# Antibody Fv designs against a 23S rRNA methyltransferase

The target is 23S rRNA (pseudouridine1915-N3)-methyltransferase from Clostridiaceae.

Target sequence: MNQNFEVRIIAVGKLKESYLREAEDKLSTLLRKKVKLTLWEVPDEKTKEGASEKEIEKVKTLEGKKMLKHFLPSGKIVAMDLRGKKLKSGEFKRMIKKFSEEETAVQFVIGGSLGLSEEILSMAHQKISFGEMTYPHQLFRIMLLEELVKIEDRV

Starting Fv, numbered sequentially along each chain: VH: QVQLQQSGAELMNPGASVKISCKSTGYTSTNGWLEWVKQRPGHGLEWMGEIYLKNGLINHNEKFKGKAIFTADASSNTAYMELSSLTSEDSAVYYCARDWDPLRLALDYWGQGTLVTVSA VL: DVLMTQTPLSLPVSLGDQASISCRSSQTLDEDPDGTLLEWYLQKPGQSPKLLIYKASYRYSGVPDRVSGSGSGTDFTLKISRVEAEDLGVYYCFQSDDDPYTFGGGTKLEIK

In silico complex, binder last:
Amino acid sequence: MNQNFEVRIIAVGKLKESYLREAEDKLSTLLRKKVKLTLWEVPDEKTKEGASEKEIEKVKTLEGKKMLKHFLPSGKIVAMDLRGKKLKSGEFKRMIKKFSEEETAVQFVIGGSLGLSEEILSMAHQKISFGEMTYPHQLFRIMLLEELVKIEDRV
Amino acid sequence: QVQLQQSGAELMNPGASVKISCKSTGYTSTNGWLEWVKQRPGHGLEWMGEIYLKNGLINHNEKFKGKAIFTADASSNTAYMELSSLTSEDSAVYYCARDWDPLRLALDYWGQGTLVTVSA
Amino acid sequence: DVLMTQTPLSLPVSLGDQASISCRSSQTLDEDPDGTLLEWYLQKPGQSPKLLIYKASYRYSGVPDRVSGSGSGTDFTLKISRVEAEDLGVYYCFQSDDDPYTFGGGTKLEIK
Repeated sequence: MNQNFEVRIIAVGKLKESYLREAEDKLSTLLRKKVKLTLWEVPDEKTKEGASEKEIEKVKTLEGKKMLKHFLPSGKIVAMDLRGKKLKSGEFKRMIKKFSEEETAVQFVIGGSLGLSEEILSMAHQKISFGEMTYPHQLFRIMLLEELVKIEDRV
Repeated sequence: QVQLQQSGAELMNPGASVKISCKSTGYTSTNGWLEWVKQRPGHGLEWMGEIYLKNGLINHNEKFKGKAIFTADASSNTAYMELSSLTSEDSAVYYCARDWDPLRLALDYWGQGTLVTVSA
Repeated sequence: DVLMTQTPLSLPVSLGDQASISCRSSQTLDEDPDGTLLEWYLQKPGQSPKLLIYKASYRYSGVPDRVSGSGSGTDFTLKISRVEAEDLGVYYCFQSDDDPYTFGGGTKLEIK
């Protein structure tokens, strides 16, 4: 990876806790030494408790609309999705290094608490998961940055 | 090939209602927003609102709320706009438009326009 | 509402001239260069509008190199380096960054 390769992260919602914002800032600073990093945060949509499937779909559609404007015209799109492929760190590293050799950018998309819209998922070149456990969506952003920072250090 | 085919011209009496259709052909995806645009002679283009074809989610220009009703039939890839309580100010060409490529978020496909004329 | 102000309203030219059309928004549009939802359309008499430029600066497929867009924030410009007969018509800018989406008032590019 190099400064001519863009890593773009498009995420729904704000990091609510200061320690998460601090972690993101620290990891982003480290990563920017290696690649062009852009991070775009879009507002989440309010969701009622007990919302119907139809109401949930509409919330995801609106969030997806806000995310789409930040998509690059080219480059790989990687969706963070619970139904995605579970990659080991080595597999993730190999995937990203291949993208950096073949493309000018990779784009990671992280949905809000309800997940990603069907439209966003249909555009993804890869769908990946950090395991079977349910984590707050905010933590996925930090885990992704950590895995990206690890790629070129010692291995 | 992607095309938007609109229903034909309408000559209407004041106070009546009219329903205009816009059918997407040559592309079967219902993922996407369809826009409605009004053009009165001498007034340029005016965005009226949009509908997400797959789930019927609507985003109105408040100026047209109550005047225009948007619906969609995802199975036929067709959107509809109904104009109510017609007046001479509703005499215009009405366009439907949508993006084909969601990465552009731009109106690269336009219908041919539907002329609505409201007689005196 | 975001007001889109186009200038000039009419732009008389000779074929081969350079043309420049301004579009100013009443508020800042998204500053992500790849997320600025500002487009330029050309409408010829009796025809539907046609997309020329999207996201402020990207040329749509089939649009000649002589047509370009630039700008960010509140100030956007469409330029035509050498006007040809096919460039004549009414140009509209359009923002879909904030609700309601709004067009500029139009600029008629016409022969002197």

All structures and binding effects described here come from computational prediction, and none has been measured.

## The light chain beside target K69 and P73

The first design makes the replacement G35D in light-chain CDR-L1, where the glycine only grazes target K69. The calculation strongly disfavors it, and the model cannot place this variant on the target with confidence. The loop already carries light-chain D30, E31, D32 and D34, so another carboxylate may crowd it with negative charge, although there is no reliable structure to confirm this. The starting Fv remains the working design, the one on which replacements are made and against which they are judged.

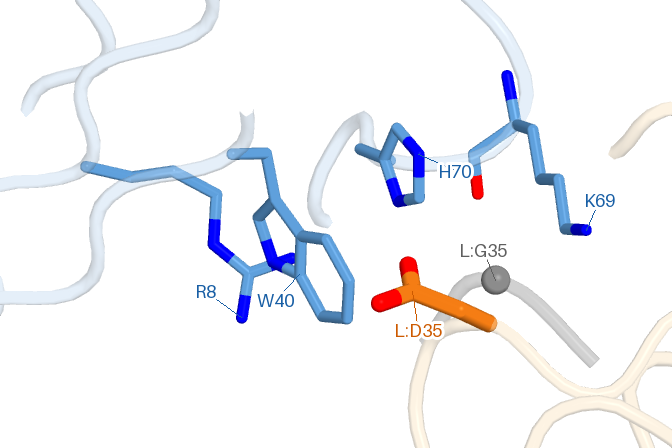
Light-chain G35D near target R8, W40, K69 and H70, with the old side chain in gray, the new one in orange and target residues in blue. The close-ups each come from a single predicted structure, whose polar contacts are dashed; a bond that most other predictions lack is treated as absent in the text.

Light-chain Y58L replaces a CDR-L2 tyrosine that just brushes target P73. This design is disfavored by the calculation. The leucine finds no lasting contact, and two others disappear: heavy-chain N31 against target E119, and the hydrogen bond from light-chain K55 to the backbone of target F71. Aromatic rings pair well with proline, so even a glancing tyrosine may help seat this edge of the Fv.

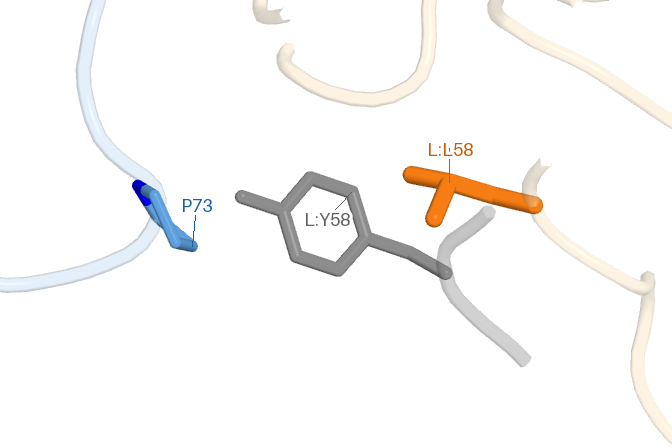
Light-chain Y58L beside target P73.

## Heavy-chain contacts around target E119

In CDR-H1, heavy-chain N31 rests against target E119, and the next design replaces it with leucine. N31L is favored by the calculation and enters the working design. The leucine lies against both E118 and E119 of the target. A glutamate has a nonpolar stem beneath its charged tip, and leucine probably covers these two stems better than a small polar amide can.

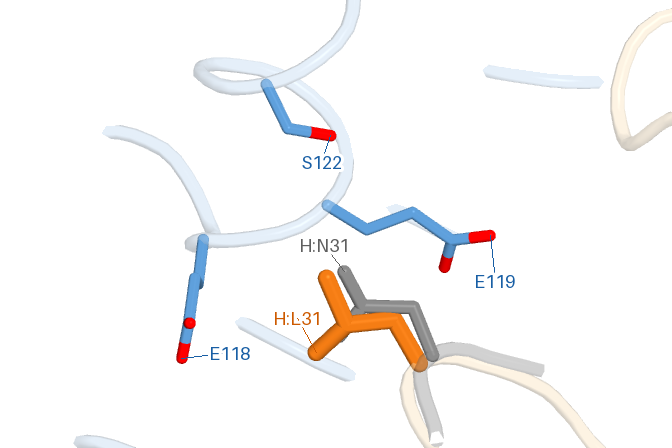
Heavy-chain N31L with target E118, E119 and S122.

Heavy-chain Y52L is then combined with light-chain D34G and G35N. Y52, in CDR-H2, lies on target T61 and hydrogen-bonds to E119. D34 forms a salt bridge with target R8 and touches L72, while G35 skims K69. The calculation comes out heavily against the combination. L52 hardly reaches T61 or E119, and G34 has no stable partner. N35 hydrogen-bonds to the backbone of target H70, and light-chain D97 gains a backbone hydrogen bond to K69, but heavy-chain L31, W33 and P102 lose their packing on E118, L62 and L68, respectively. Giving up two side chains that engage the target probably outweighs the gains, though the cost cannot be assigned to either one.

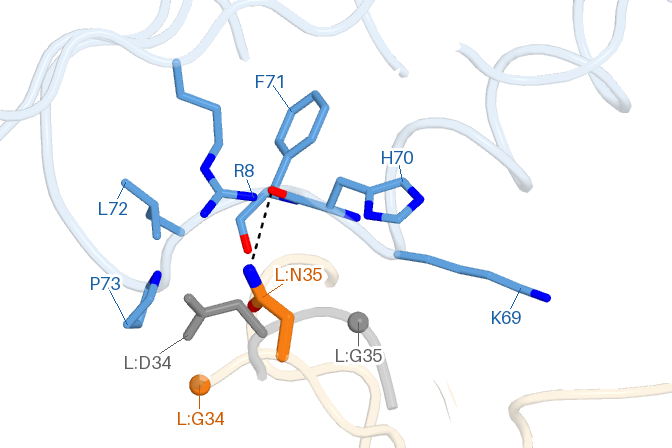
Light-chain G35N and D34G with target R8 and the stretch from K69 to P73.

Another design brings together heavy-chain Y52N and L105V with light-chain K55I. Y52 holds target T61 and E119 as before, L105 in CDR-H3 lies across L68 and K69, and K55 in CDR-L2 now donates its hydrogen bond to the K69 backbone. This set is strongly disfavored, and no trustworthy model of the complex emerges. Asparagine and valine have less reach than the residues they replace, and isoleucine has no side-chain donor, so three attachment points may weaken at once.

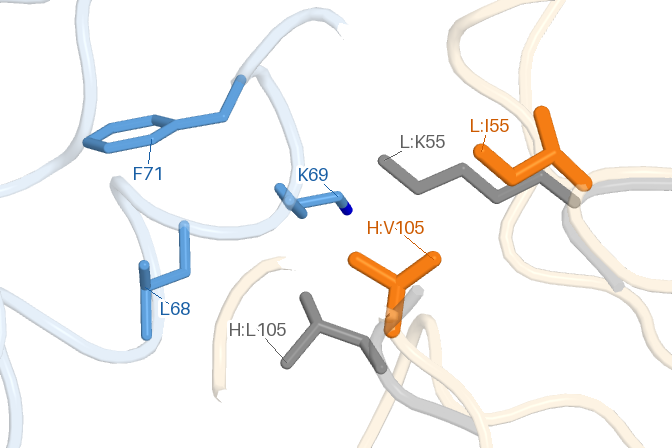
Light-chain K55I and heavy-chain L105V, overlaid on the earlier design's pose, with target L68, K69 and F71.

## Charge pairs at target R8 and K65

Light-chain D32 forms a salt bridge with target R8, and both packs against and hydrogen-bonds to W40 and H70. D32E keeps the charge and adds one methylene. The calculation disfavors the replacement. Of the original interactions, the glutamate retains only the hydrogen bond to H70. Packing is also lost between heavy-chain W33 and target L62, heavy-chain L57 and target K58, and light-chain D30 and target K69. The site appears to need the shorter reach of aspartate, with negative charge alone being insufficient.

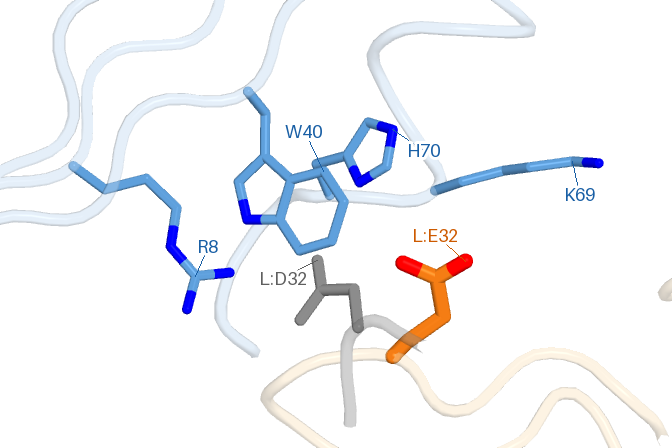
Light-chain D32E among target R8, W40, K69 and H70.

Heavy-chain E50N and N55F, both in CDR-H2, are tried with light-chain L37M. E50 makes a salt bridge with target K65, N55 hydrogen-bonds to T61, and L37 leans on K69. Together they are disfavored by the calculation. N50 scarcely meets K65, F55 settles against E57, and M37 keeps the K69 contact. Heavy-chain Y52 loses its bond to E119, and light-chain D34 sits against R8 but close to the like-charged E6. Loss of the K65 salt bridge is a plausible cause, but this design does not isolate it.

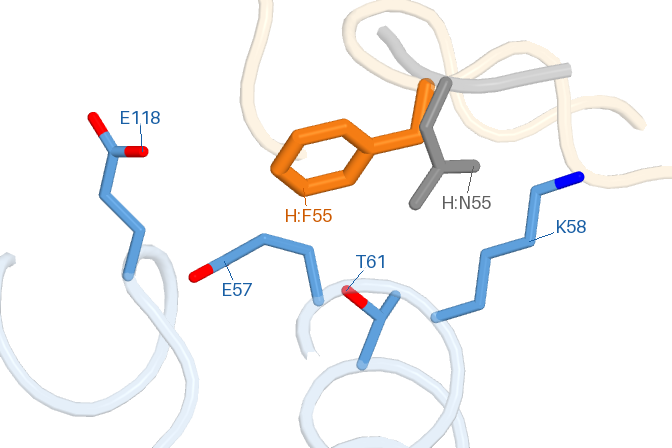
Heavy-chain N55F with target E57, K58, T61 and E118.

Light-chain D34N takes the charge off the residue that pairs with target R8 and touches L72. The calculation is essentially indifferent, and the aspartate stays. Asparagine keeps the L72 contact without the salt bridge, while light-chain K55 loses its bond to the K69 backbone. The charge at position 34 therefore seems dispensable, perhaps because light-chain D32 also pairs with R8.

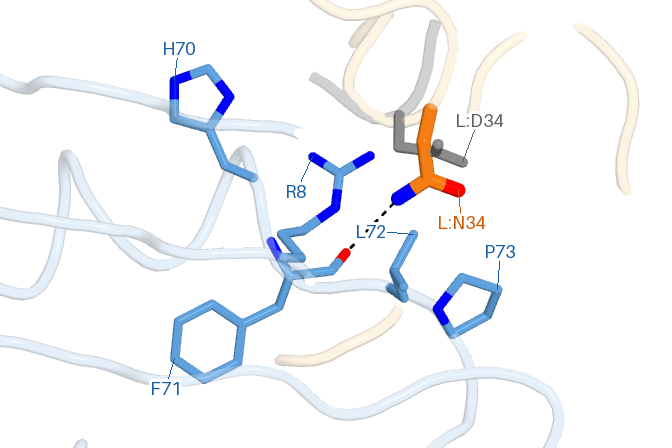
Light-chain D34N with target R8, H70, F71, L72 and P73.

The next design makes light-chain D34Q, G35W and K55F, replacing residues that respectively meet target R8 and L72, graze K69, and bond to the K69 backbone. It is disfavored relative to the working design. Q34 still touches L72 and W35 spreads over L72 and P73, but F55 has no consistent contact. Heavy-chain W33 leaves L62, heavy-chain Y52 loses its E119 bond, and light-chain D30 no longer packs on K69. The bulky rings may shift the whole Fv, which would account for losses so far from the replacements.

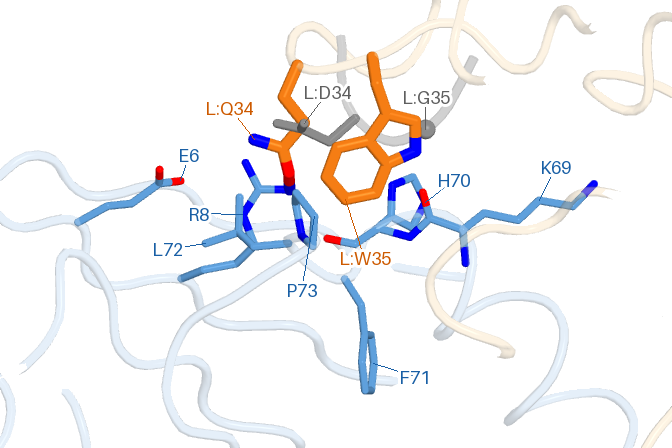
Light-chain D34Q and G35W with target E6, R8 and K69 through P73.

## Side chains flanking target K69

Heavy-chain L105Q puts an amide where leucine lies across target L68 and K69. The calculation favors it, and Q105 is carried forward. Glutamine preserves both packing contacts and adds a hydrogen bond to the K69 backbone, while light-chain E31 comes to rest on target W40. The likely advantage is a side chain long enough to pack that also ends in a donor for an available carbonyl.

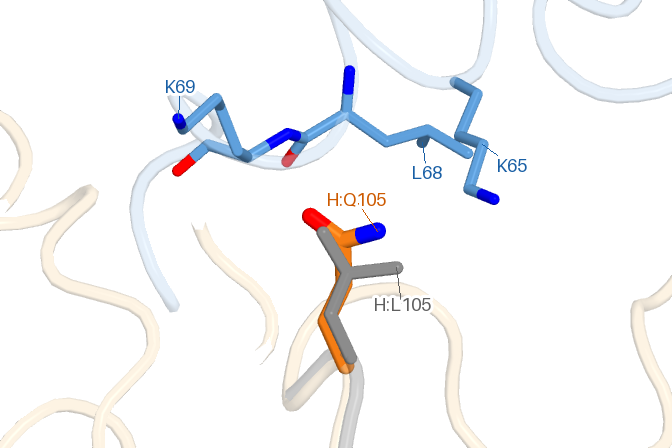
Heavy-chain L105Q with target K65, L68 and K69.

Light-chain D30 packs against target K69 and forms a salt bridge with it, and D30G removes that side chain. The change is neither favored nor disfavored to any clear degree, so D30 is retained. Glycine makes no persistent contact, and heavy-chain Q105 stops packing on K69. Light-chain D97 also pairs with this lysine, which may make a second carboxylate redundant.

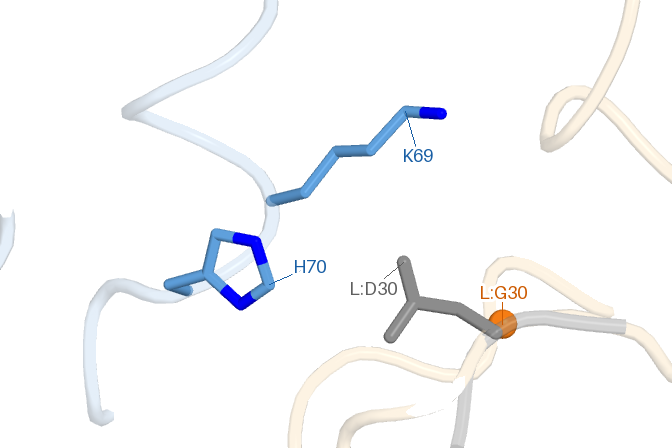
Light-chain D30G near target K69 and H70.

## The rim around target E118

Heavy-chain L31H replaces the leucine lying on target E118 and E119. Histidine is disfavored by the calculation. It touches the same two glutamates, and the only contact lost is that of light-chain E31 with target W40, so the contacts explain little. A preference for a nonpolar, aliphatic side chain would fit leucine's predicted advantage over both asparagine and histidine.

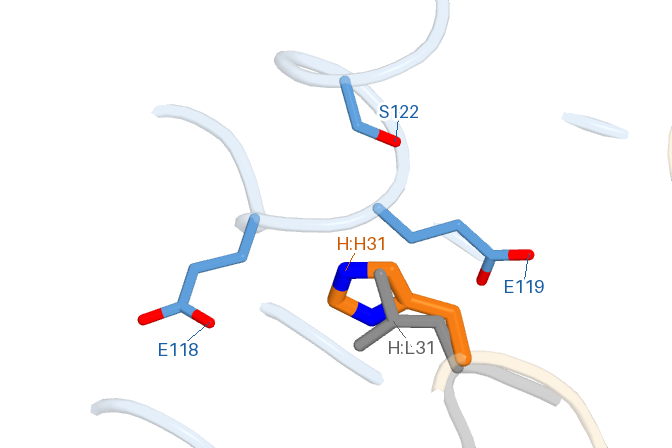
Heavy-chain L31H with target E118, E119 and S122.

Heavy-chain N55Y is combined with light-chain G35T and S96N. N55 hydrogen-bonds to target T61, G35 sits at the fringe of K69, and S96 in CDR-L3 has no regular contact. The trio is favored by the calculation, and all three join the working design. Y55 lies along E57 and K58 and hydrogen-bonds to E118, T35 packs against H70 and L72, and N96 stays clear of the target. Heavy-chain L103 reaches I77, light-chain D34 pairs with K36, and light-chain D97 adds a backbone hydrogen bond to K69. In exchange, K69 loses its contacts with heavy-chain Q105 and its packing with light-chain D30.

Tyrosine offers a hydroxyl that the earlier phenylalanine lacked, and threonine adds modest bulk without charge. Either could contribute, but neither is tested alone.

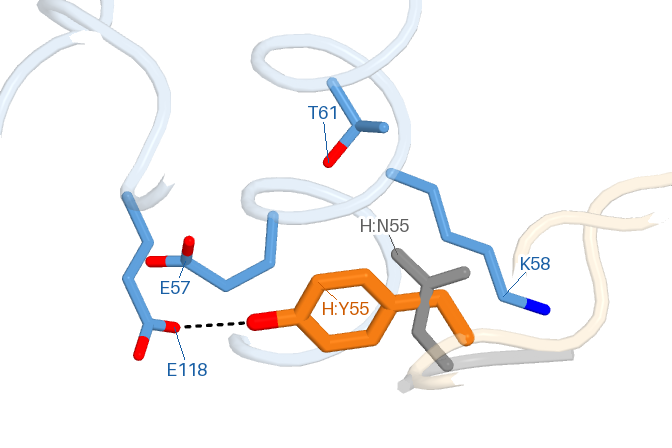
Heavy-chain N55Y with target E57, K58, T61 and E118.

Heavy-chain I58T alters a CDR-H2 residue with no sustained target contact. The calculation rates the two designs about equally, and isoleucine is kept. Threonine also stays away from the target, which probably explains the neutral result.

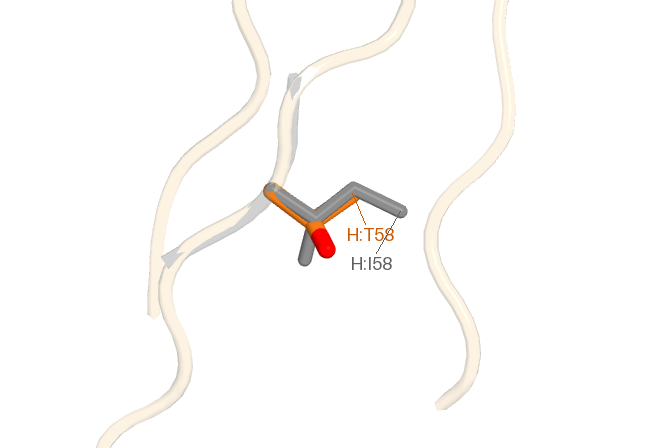
Heavy-chain I58T, with no target residue near enough to be drawn.

## The assembled interface

The best design overall carries heavy-chain N31L, N55Y and L105Q with light-chain G35T and S96N. The calculation strongly favors it over the starting Fv, and its interface is predicted with confidence.

Final sequence: VH: QVQLQQSGAELMNPGASVKISCKSTGYTSTLGWLEWVKQRPGHGLEWMGEIYLKYGLINHNEKFKGKAIFTADASSNTAYMELSSLTSEDSAVYYCARDWDPLRQALDYWGQGTLVTVSA VL: DVLMTQTPLSLPVSLGDQASISCRSSQTLDEDPDTTLLEWYLQKPGQSPKLLIYKASYRYSGVPDRVSGSGSGTDFTLKISRVEAEDLGVYYCFQNDDDPYTFGGGTKLEIK

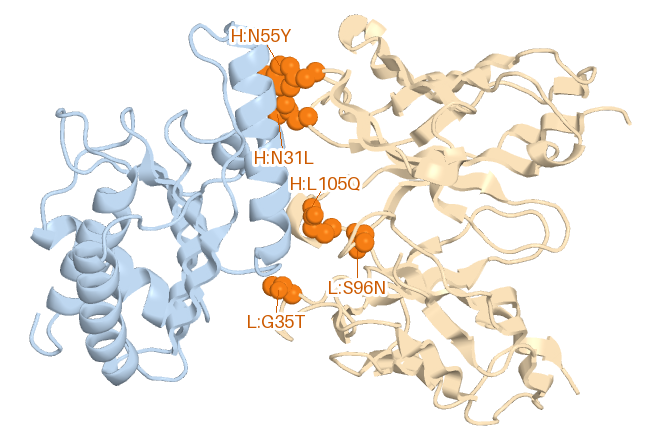
The final complex, with the target in pale blue, the Fv in pale orange and side chains that differ from the start as orange spheres.

The predictions favor a binder that covers the target helix from E57 to H70 and reaches the surfaces on either side. On the heavy chain, W33 and L57 supply nonpolar packing around target L62, while P102 and L103 cover L68, F71, I77 and M123. Target K65 is met by heavy-chain E50 and light-chain Y101, and K69 by light-chain L37 and D97.

At target E118 and E119, the favored design places leucine at heavy-chain 31, hydrogen-bonding tyrosines at 52 and 55, and a complementary charge at K54. Glutamine is preferred to leucine at heavy-chain 105, although its bond to K69 does not persist in the final model. On the light chain, the predictions favor aspartate at 32 for target R8 and W40, tyrosine at 58 for P73, and a small neutral residue such as threonine at 35. The charges at light-chain 30 and 34 each appear expendable.

The calculation argues against aspartate at light-chain 35, glutamate at light-chain 32, leucine at light-chain 58 and histidine at heavy-chain 31. It also disfavors every design that replaces heavy-chain E50, heavy-chain Y52 or light-chain K55. Those are changed only in combinations, so keeping them is a precaution and their individual worth is unresolved.